The target was the anti-sigma F factor antagonist from Lachnospiraceae.

Target sequence: MKTENKLEMISPMVKNSGATYRVKEHCLIVELKSDLDHHVSIQVKEHSDRIIQTENIRHVIFDFSNTSFMDSSGIGVIMGRYKQVKFTGGSLAVTGITPPVDRILKISGLYKIIQKYETIKEALNAF

Starting nanobody (VHH) binder, numbered sequentially along the chain: DVQLQASGGGSVQAGGSLRLSCVASQNLLSFIAIGWYRQVPGSQRERVALILDDLILFAGSVEGRFTISRDNAKNSIYLQMNNLKPEDSAVYYCRAKKGGDYWGQGTQVTVSS

Here is the predicted structure of the unmutated complex.
């Protein structure tokens, strides 16, 4: 009598993620799905760290099209990703900026070190 | 040391499906990343699909057509390839990252028009 094998198929879908991720030609695209608060910032840091360690990432784009707020944790994750890619001569860009986020980026001084574009396509073309 | 055994390649007509398998010699949870790359002669290997803990990354050209899954009990990952196109023809490699990079032997996928 044969014992039946148990096969557990795990659907590796990210549930309740505050962002989605794409990689194109050494560029990591982080599409934020909600506000970049403390919880989402931890997720984005951990996820982007794994992607950068695994892929040869030179540039990062944050898409804020669905984001109307960002706190100091969010500023920190952007600064951290900038530092990582700057070490290898890369750049960090932001797209889809809403007025509240634009004001936060201006006040924090981040525009001195990152670039703003209207779309992901425009940011990719600039790299 | 990590060993990876890829299988399931073959020839199909455009619009067809194939399922690739990769068996690792170690527990899948020990890897930072595991997934599939492909290469045509004269080109660099390109990412097809990667599992990074609770994330999956797909190449844009295969998004919506390919799915990736894992069976931790069998140390295996699978790539289900649907609606195959001639440009999907390549040697497919399983890759695992654990400090260093480990690659399996390739399996040929050929899609004819």
């Amino acid at each position: 009598m044969k014992t039946e094998n148990k096969l557990e198929m795990i659907s590796p879908m990210v549930k309740n993620s505050g962002a989605t991720y794409r990689v194109k030609e050494h560029c990591l695209i982080v599409e934020l799905k909600s506000d970049l608060d403390h919880h989402v910032s931890i997720q984005v840091k951990e996820h982007s760290d794994r992607i950068i360690q695994t892929e040869n990432i030179r540039h990062v784009i944050f898409d804020f099209s669905n984001t109307s707020f960002m706190d100091s944790s969010g500023i920190g994750v952007i600064m951290g990703r900038y530092k990582q890619v700057k070490f290898t001569g890369g750049s960090l860009a932001v797209t889809g900026i809403t007025p509240p986020v634009d004001r936060i980026l201006k006040i924090s001084g981040l525009y001195k070190i990152i670039q703003k574009y209207e779309t992901i396509k425009e940011a990719l073309n600039a790299f | 040391d990590v060993q990876l055994q890829a299988s399931g390649g073959g020839s199909v007509q455009a619009g067809g499906s194939l399922r690739l398998s990769c068996v690792a010699s170690q527990n899948l949870l020990s890897f930072i990343a595991i997934g599939w790359y492909r290469q045509v002669p004269g080109s660099q290997r390109e990412r097809v699909a990667l599992i990074l803990d609770d994330l999956i990354l797909f190449a844009g050209s295969v998004e919506g057509r390919f799915t990736i899954s894992r069976d931790n009990a069998k140390n295996s990952i699978y790539l289900q390839m649907n609606n195959l196109k001639p440009e999907d023809s390549a040697v497919y490699y399983c890759r695992a990252k654990k400090g260093g990079d480990y690659w399996g032997q390739g399996t040929q996928v050929t899609v004819s028009s």

All structures and outcomes below were computed predictions, and none was tested experimentally.

The first design changed binder leucine 52 to valine in CDR2, where the leucine lay against Arg50, Ile51 and Thr54 of a target helix. The complex was predicted to form less readily than with the starting nanobody, which remained the working design. No reliable binding mode emerged. The shorter valine probably could not span the same stretch of helix.

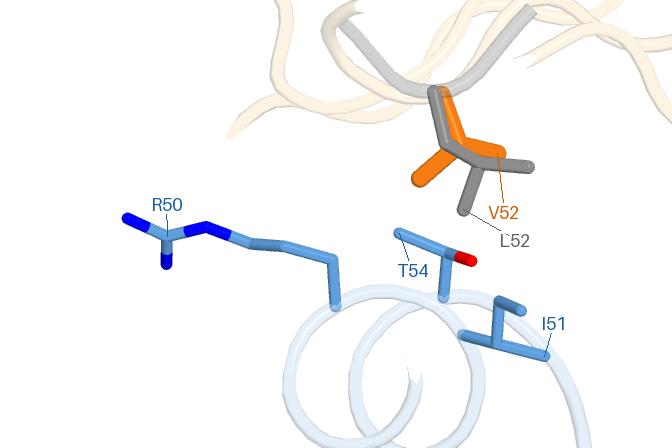
Leucine 52 to valine beside target Arg50, Ile51 and Thr54, with the old side chain gray, the new one orange and target residues blue. Throughout, dashed lines are the polar contacts of just the one model drawn; the text counts only contacts that most of the models share.

Isoleucine 56 to leucine altered a CDR2 residue that rested on Pro12 in a target loop. Carrying it, the binder was expected to attach far less firmly, and its placement became uncertain. The contacts did not explain so large an effect from an isomer.

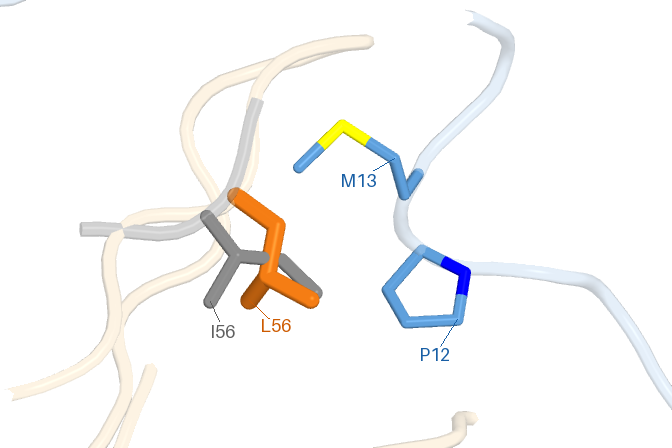
Isoleucine 56 to leucine near target Pro12 and Met13.

Leucine 52 to arginine returned to the side chain covering target Arg50, Ile51 and Thr54. In the computational screen it was predicted to weaken binding greatly, and no dependable complex was obtained. A long cation was presumably ill suited to a site beside nonpolar Ile51 and positively charged Arg50.

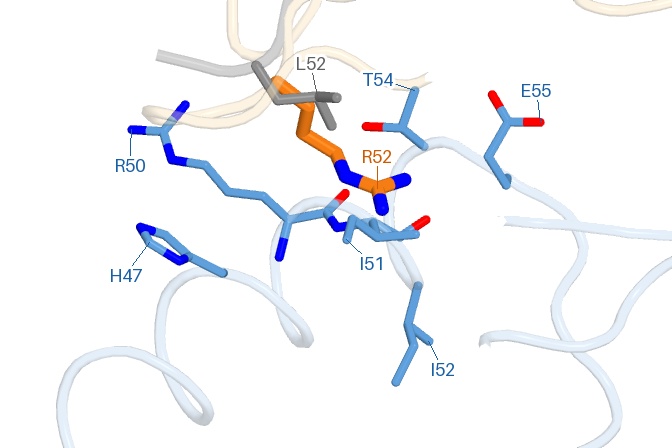
Leucine 52 to arginine, overlaid on the earlier pose, with target Arg50, Ile51, Thr54 and Glu55.

Aspartate 54 to tyrosine replaced a CDR2 residue that hydrogen-bonded to His47 on the target helix. Weaker binding was computed, with no well-defined orientation on the target. The bulky ring may have been unable to reproduce the bond made by the short carboxylate.

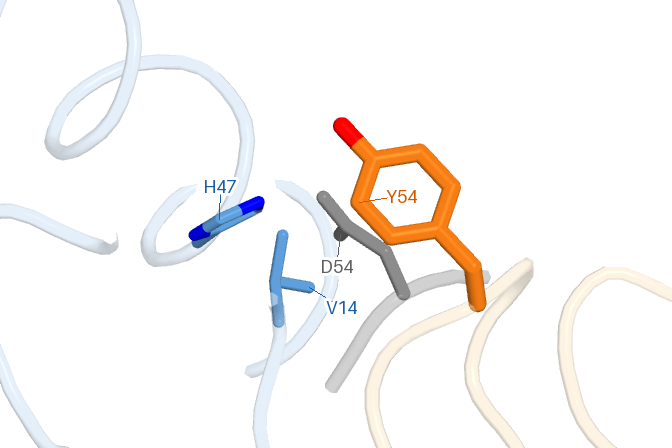
Aspartate 54 to tyrosine near target Val14 and His47.

The next design combined phenylalanine 31 to leucine in CDR1 with leucine 55 to arginine in CDR2. Phe31 only grazed target Arg50, whereas Leu55 nestled among target Val14, Tyr21 and His47. The predicted affinity trailed far behind that of the working design, and the binder could not be placed reliably. A charge in the largely nonpolar site of Leu55 was a plausible cause, although the replacements were not separated.

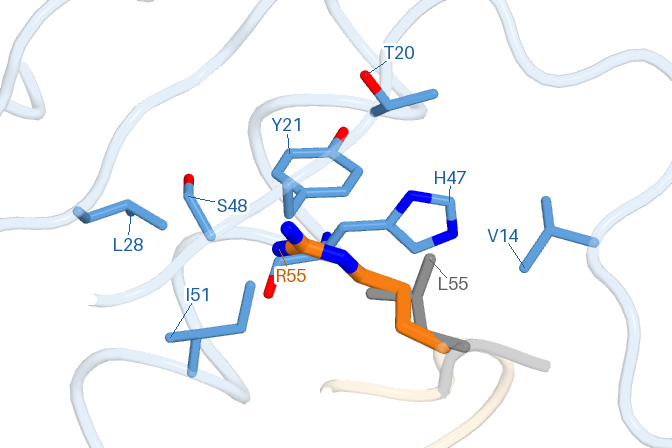
Leucine 55 to arginine, overlaid on the earlier pose, among target Val14, Tyr21, His47 and Ile51.

Leucine 57 to asparagine altered a CDR2 side chain that met target Tyr21, on a strand, and Ile51, on the helix. With this replacement, binding was expected to weaken sharply. The modelled arrangement was unreliable, perhaps because a polar amide made a poor partner for these hydrophobic residues.

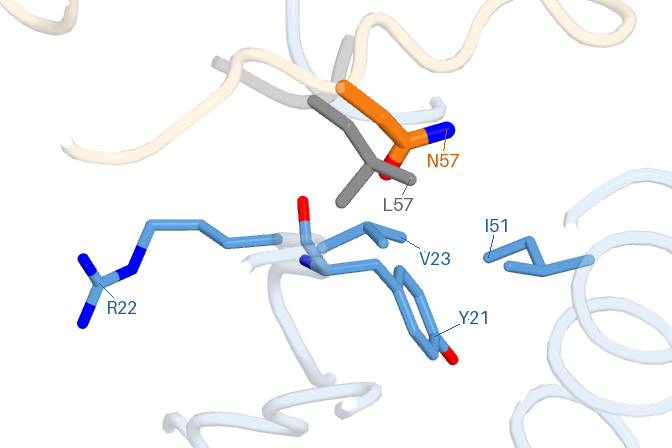
Leucine 57 to asparagine near target Tyr21, Val23 and Ile51.

Aspartate 53 to glycine removed a CDR2 side chain that leaned on target Arg50. The complex was predicted to form far more readily, and this became the working design. Gly53 made only slight contact with Arg50, while binder Ile32 now settled against that arginine and binder Lys97 stopped packing against target Gln53. Despite the loss of a complementary charge, glycine may have helped by relieving crowding or letting the loop turn more easily.

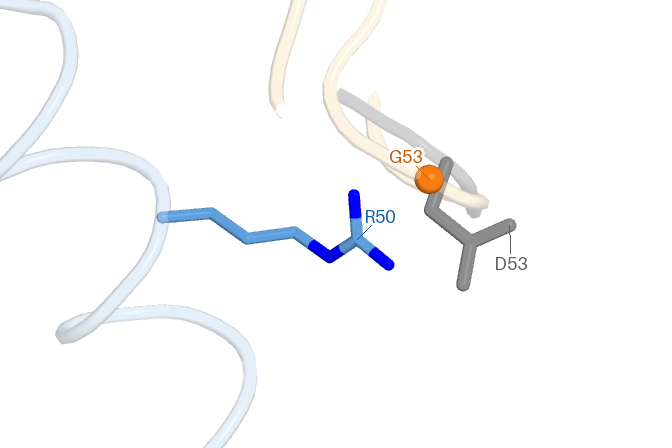
Aspartate 53 to glycine beside target Arg50.

Phenylalanine 58 to tyrosine in CDR2 was paired with lysine 97 to phenylalanine in CDR3. Phe58 had no persistent target contact, while Lys97 hydrogen-bonded to the backbone of target Gln53 and lay against Thr54. Carrying both, the binder was expected to attach less firmly. Tyr58 found no steady partner, and Phe97 covered Gln53 and Thr54 without the hydrogen bond. The binder shifted, so that its Ile32 reached target Thr54 and its Leu52 left it. Either replacement could have been responsible.

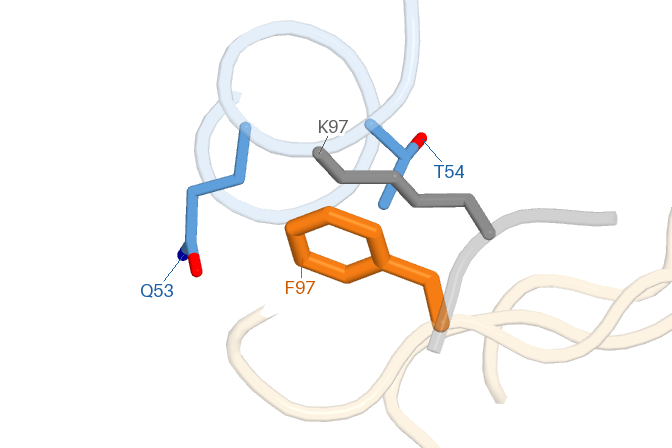
Lysine 97 to phenylalanine beside target Gln53 and Thr54.

Lysine 97 to phenylalanine was then combined with isoleucine 32 to leucine in CDR1. Lys97 touched target Gln53 and Thr54 as before, and Ile32 lay along target Arg50, bonding to it through its own backbone. The pair was predicted to strengthen binding, and both entered the working design. Leu32 kept its hold on Arg50 and extended to Thr54, which Phe97 also covered, while binder Leu52 lost target Ile51 and Thr54. Nonpolar cover over the threonine's methyl group may have helped, but neither replacement was tested alone.

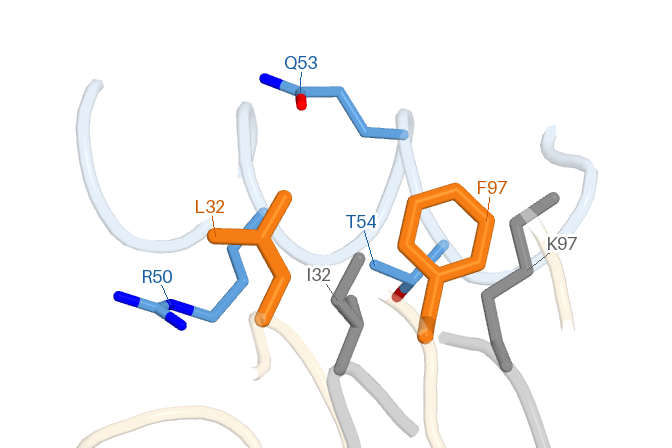
Isoleucine 32 to leucine and lysine 97 to phenylalanine with target Arg50, Gln53 and Thr54.

The following design changed isoleucine 56 to tyrosine and phenylalanine 58 to leucine. In the working design, Ile56 merely brushed target Ile10 and Ser11, and Phe58 brushed target Glu8 and Met9. Tighter binding was computed, and both replacements were carried forward. Tyr56 lay against target Pro12, and Leu58 formed a main-chain hydrogen bond with the backbone of target Ile10. Binder Leu32, Leu50 and Leu52 also gained contact with target Gln53, Met9 and Ile51, respectively. Aromatic rings pair well with proline, and the smaller residue at 58 may have let CDR2 approach the target strand, though their contributions were not separated.

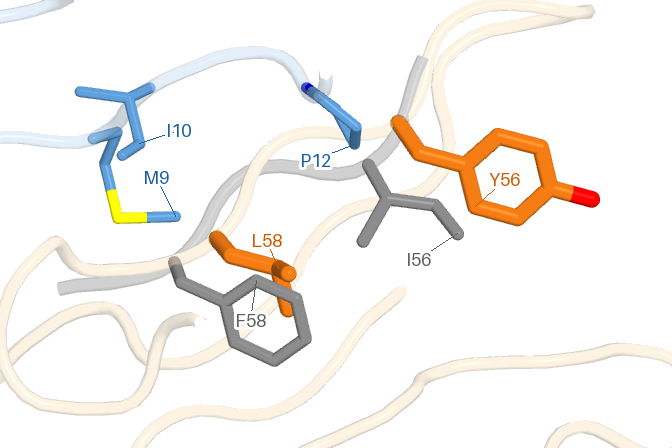
Isoleucine 56 to tyrosine and phenylalanine 58 to leucine with target Met9, Ile10 and Pro12.

Glycine 53 to aspartate and leucine 58 to phenylalanine restored two starting residues. Gly53 had skimmed target Arg50, and Leu58 had bonded to the backbone of target Ile10. The modelled affinity fell far short of the working design's. Asp53 formed a salt bridge with Arg50, but Phe58 lacked the backbone bond, and the binder moved. Its Arg47 and Leu50 lost target Met9, and its Leu32 lost target Gln53. The new ion pair evidently did not offset these losses.

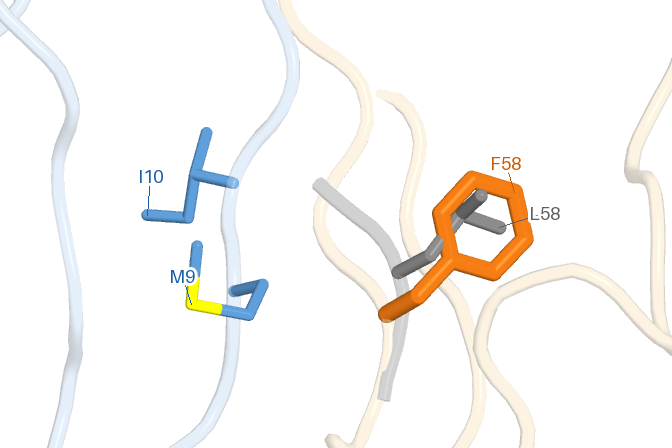
Leucine 58 to phenylalanine near target Met9 and Ile10.

Leucine 55 to glutamine was introduced with leucine 58 to glycine. Leu55 now sat among target Tyr21, His47 and Ile51, and Leu58 paired with the main chain of target Ile10. Binding was expected to weaken greatly, and no trustworthy complex resulted. Glutamine may have suited the nonpolar site poorly, and flexible glycine may have loosened the backbone pairing.

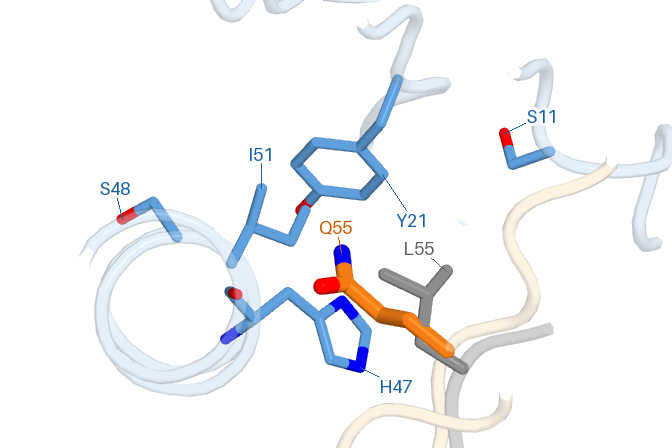
Leucine 55 to glutamine, overlaid on the earlier pose, with target Tyr21, His47 and Ile51.

Another design joined leucine 32 to methionine with leucine 55 to asparagine. Leu32 spanned target Arg50, Gln53 and Thr54, and Leu55 contacted target Tyr21, His47 and Ile51. The complex was predicted to form far less readily. Met32 retained only Arg50, while Asn55 hydrogen-bonded to His47 and touched target Ile10 but left Tyr21 and Ile51. The binder shifted, losing its contacts from Arg47 and Leu50 to target Met9 and the bond from its Tyr37 to target Glu55. Reduced nonpolar contact at either replaced position could have contributed.

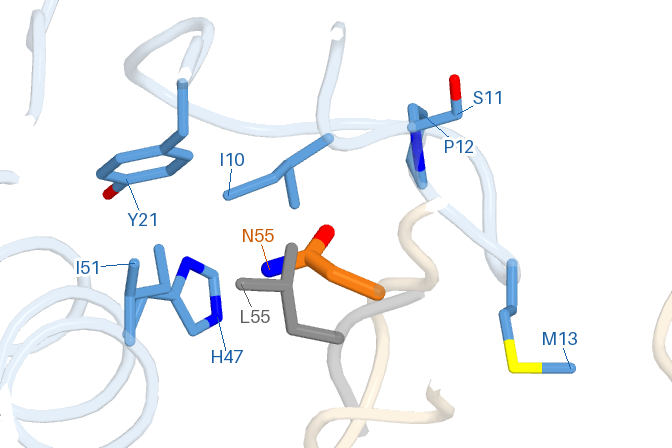
Leucine 55 to asparagine with target Ile10, Tyr21, His47 and Ile51.

Leucine 28 to isoleucine and leucine 32 to tyrosine both fell in CDR1. Leu28 had no lasting target contact, whereas Leu32 covered target Arg50, Gln53 and Thr54. With these replacements, the binder was expected to attach less firmly. Ile28 remained uninvolved, and Tyr32 kept the leucine's contacts while adding a hydrogen bond to Gln53. The contacts therefore did not account for the decline.

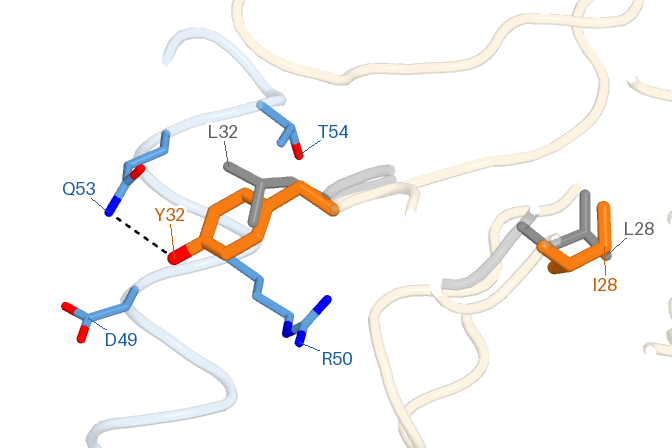
Leucine 32 to tyrosine and leucine 28 to isoleucine, with target Arg50, Gln53 and Thr54.

Leucine 52 to tryptophan accompanied tyrosine 56 to asparagine. Leu52 rested on target Arg50 and Ile51, and Tyr56 on target Pro12. The screen predicted that the pair would weaken binding markedly. Trp52 additionally reached target Ile10 and Glu55 and hydrogen-bonded to Thr54, while Asn56 exchanged Pro12 for target Met13 and a backbone bond with Ser11. The displaced binder gained further contacts with target Glu8 and Met13, but lost its packing against Met9 and the bond from its Tyr37 to Glu55. The large indole may have forced a less favorable arrangement, although the loss of the tyrosine could also have mattered.

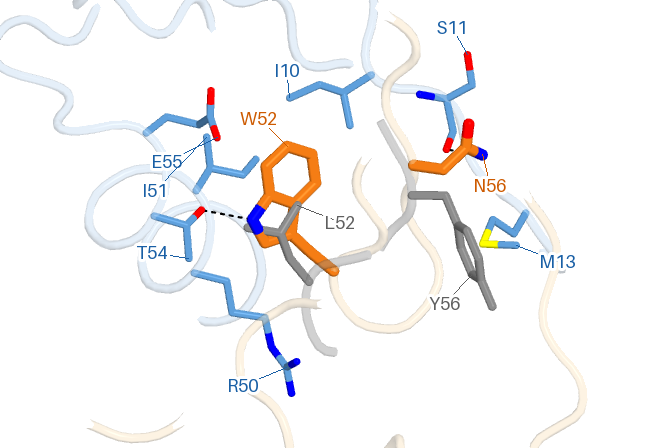
Leucine 52 to tryptophan and tyrosine 56 to asparagine with target Ser11, Met13, Arg50, Ile51 and Thr54.

Leucine 32 to tyrosine was next paired with leucine 50 to glutamine in CDR2. Leu32 lay along target Arg50, Gln53 and Thr54, and Leu50 bridged target Met9 and Glu55. Much weaker binding was computed. Tyr32 lost Thr54, and Gln50 hydrogen-bonded to Glu55 but left Met9. As the binder shifted, it made new contacts with target Thr54 and Met13, but its Tyr37, Arg47 and Leu52 parted from target Glu55, Met9 and Ile51, respectively. The decline exceeded that of the earlier Tyr32 design, suggesting that a polar residue at 50 added to the cost.

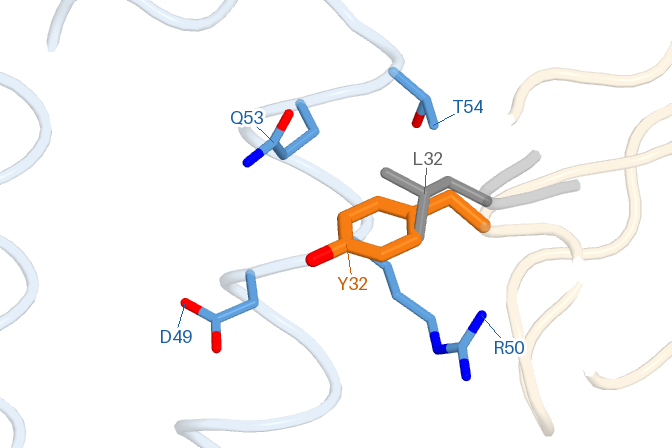
Leucine 32 to tyrosine with target Arg50, Gln53 and Thr54.

Glycine 53 to aspartate was combined with phenylalanine 97 to glutamine. Gly53 lightly touched target Arg50, and Phe97 covered target Thr54. The predicted affinity lay far below that of the working design, and the binder's position was unresolved. This agreed with the earlier preference for glycine over aspartate, leaving the effect of Gln97 unclear.

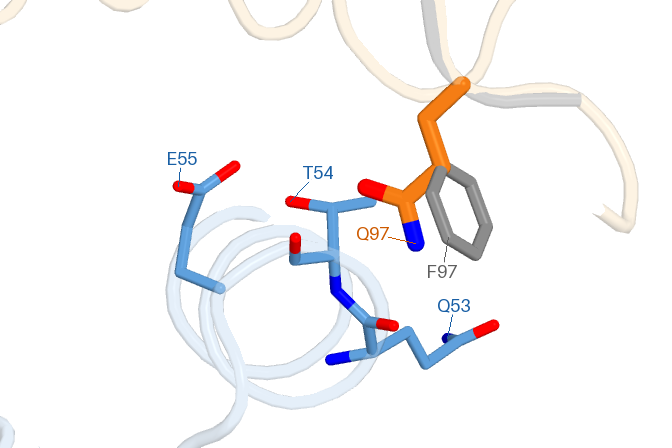
Phenylalanine 97 to glutamine, overlaid on the earlier pose, near target Gln53, Thr54 and Glu55.

Leucine 55 to isoleucine altered the side chain lodged among target Tyr21, His47 and Ile51. Once it was introduced, binding was expected to weaken. Ile55 kept Tyr21 and His47 but no longer reached Ile51, suggesting that the site depended on leucine's shape as well as its hydrophobicity.

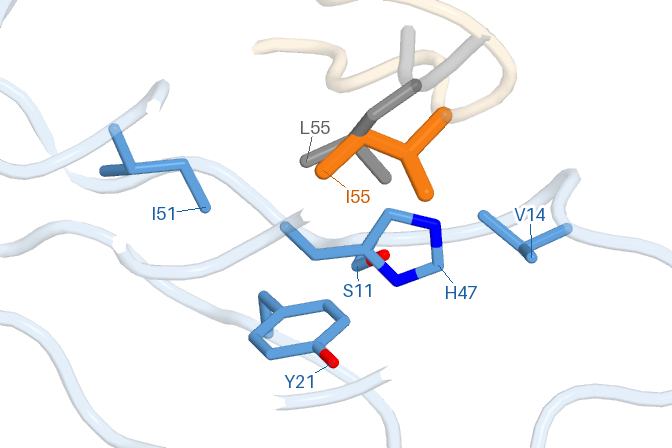
Leucine 55 to isoleucine with target Tyr21, His47 and Ile51.

Phenylalanine 31 to tyrosine and glycine 53 to threonine replaced two residues in marginal contact with target Arg50. The complex was predicted to form far less readily. Tyr31 stayed peripheral, while Thr53 pressed against Arg50. As with aspartate, a side chain at 53 may have crowded or stiffened the loop, though a contribution from Tyr31 was not excluded.

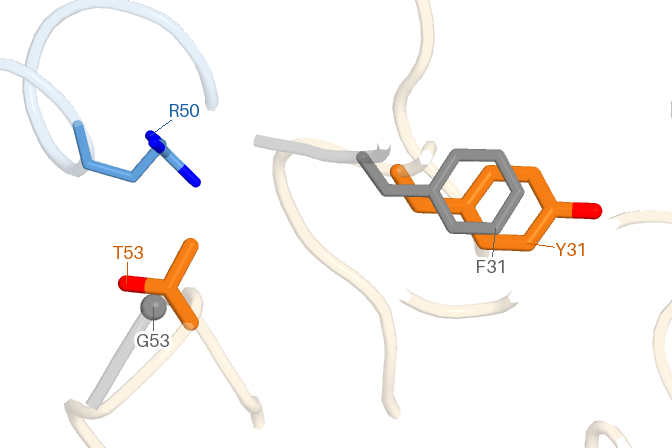
Glycine 53 to threonine and phenylalanine 31 to tyrosine near target Arg50.

The best design overall carried isoleucine 32 to leucine, aspartate 53 to glycine, isoleucine 56 to tyrosine, phenylalanine 58 to leucine and lysine 97 to phenylalanine. It was predicted to bind far better than the starting nanobody, with a confidently modelled interface.

Final sequence: DVQLQASGGGSVQAGGSLRLSCVASQNLLSFLAIGWYRQVPGSQRERVALILGDLYLLAGSVEGRFTISRDNAKNSIYLQMNNLKPEDSAVYYCRAFKGGDYWGQGTQVTVSS

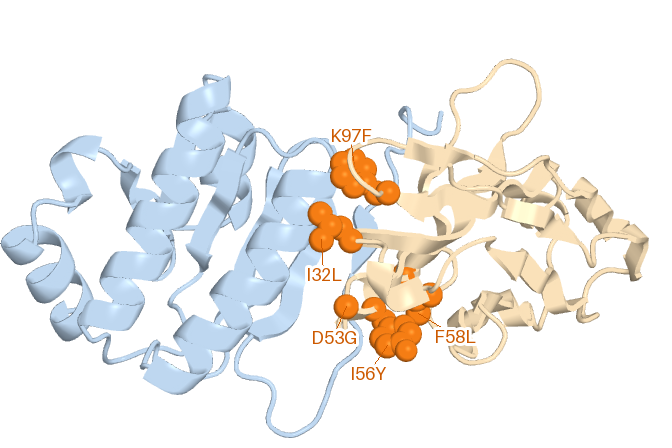
The final complex, with the target pale blue, the binder pale orange and side chains differing from the start as orange spheres.

Against this target, the predictions favored largely nonpolar cover of the helix from His47 to Thr54. Binder Leu32, Leu52 and Leu55 supplied it, with Phe97 over target Thr54, while binder Asp54 hydrogen-bonded to target His47. Glycine was preferred at binder position 53 and gave the clearest gain attributable to a single replacement.

Along the target segment from Glu8 to Pro12, the favored design placed Leu50 and Leu57 against Met9, Tyr56 against Pro12, and the backbones of Leu58 and Gly60 against those of Ile10 and Glu8. Target Glu55 was held by a hydrogen bond from binder Tyr37 and salt bridges from binder Arg47 and Arg95, none of which was varied.

The predictions disfavored polar or charged residues in place of binder leucines 50, 52, 55 and 57, altered side-chain size or branching at 52 and 55, tyrosine at 32 or 54, leucine at 56, a side chain at 53 and an aromatic ring at 58, although several of these were tried only in pairs. Added hydrogen bonds or salt bridges did not rescue designs that shifted away from target Met9.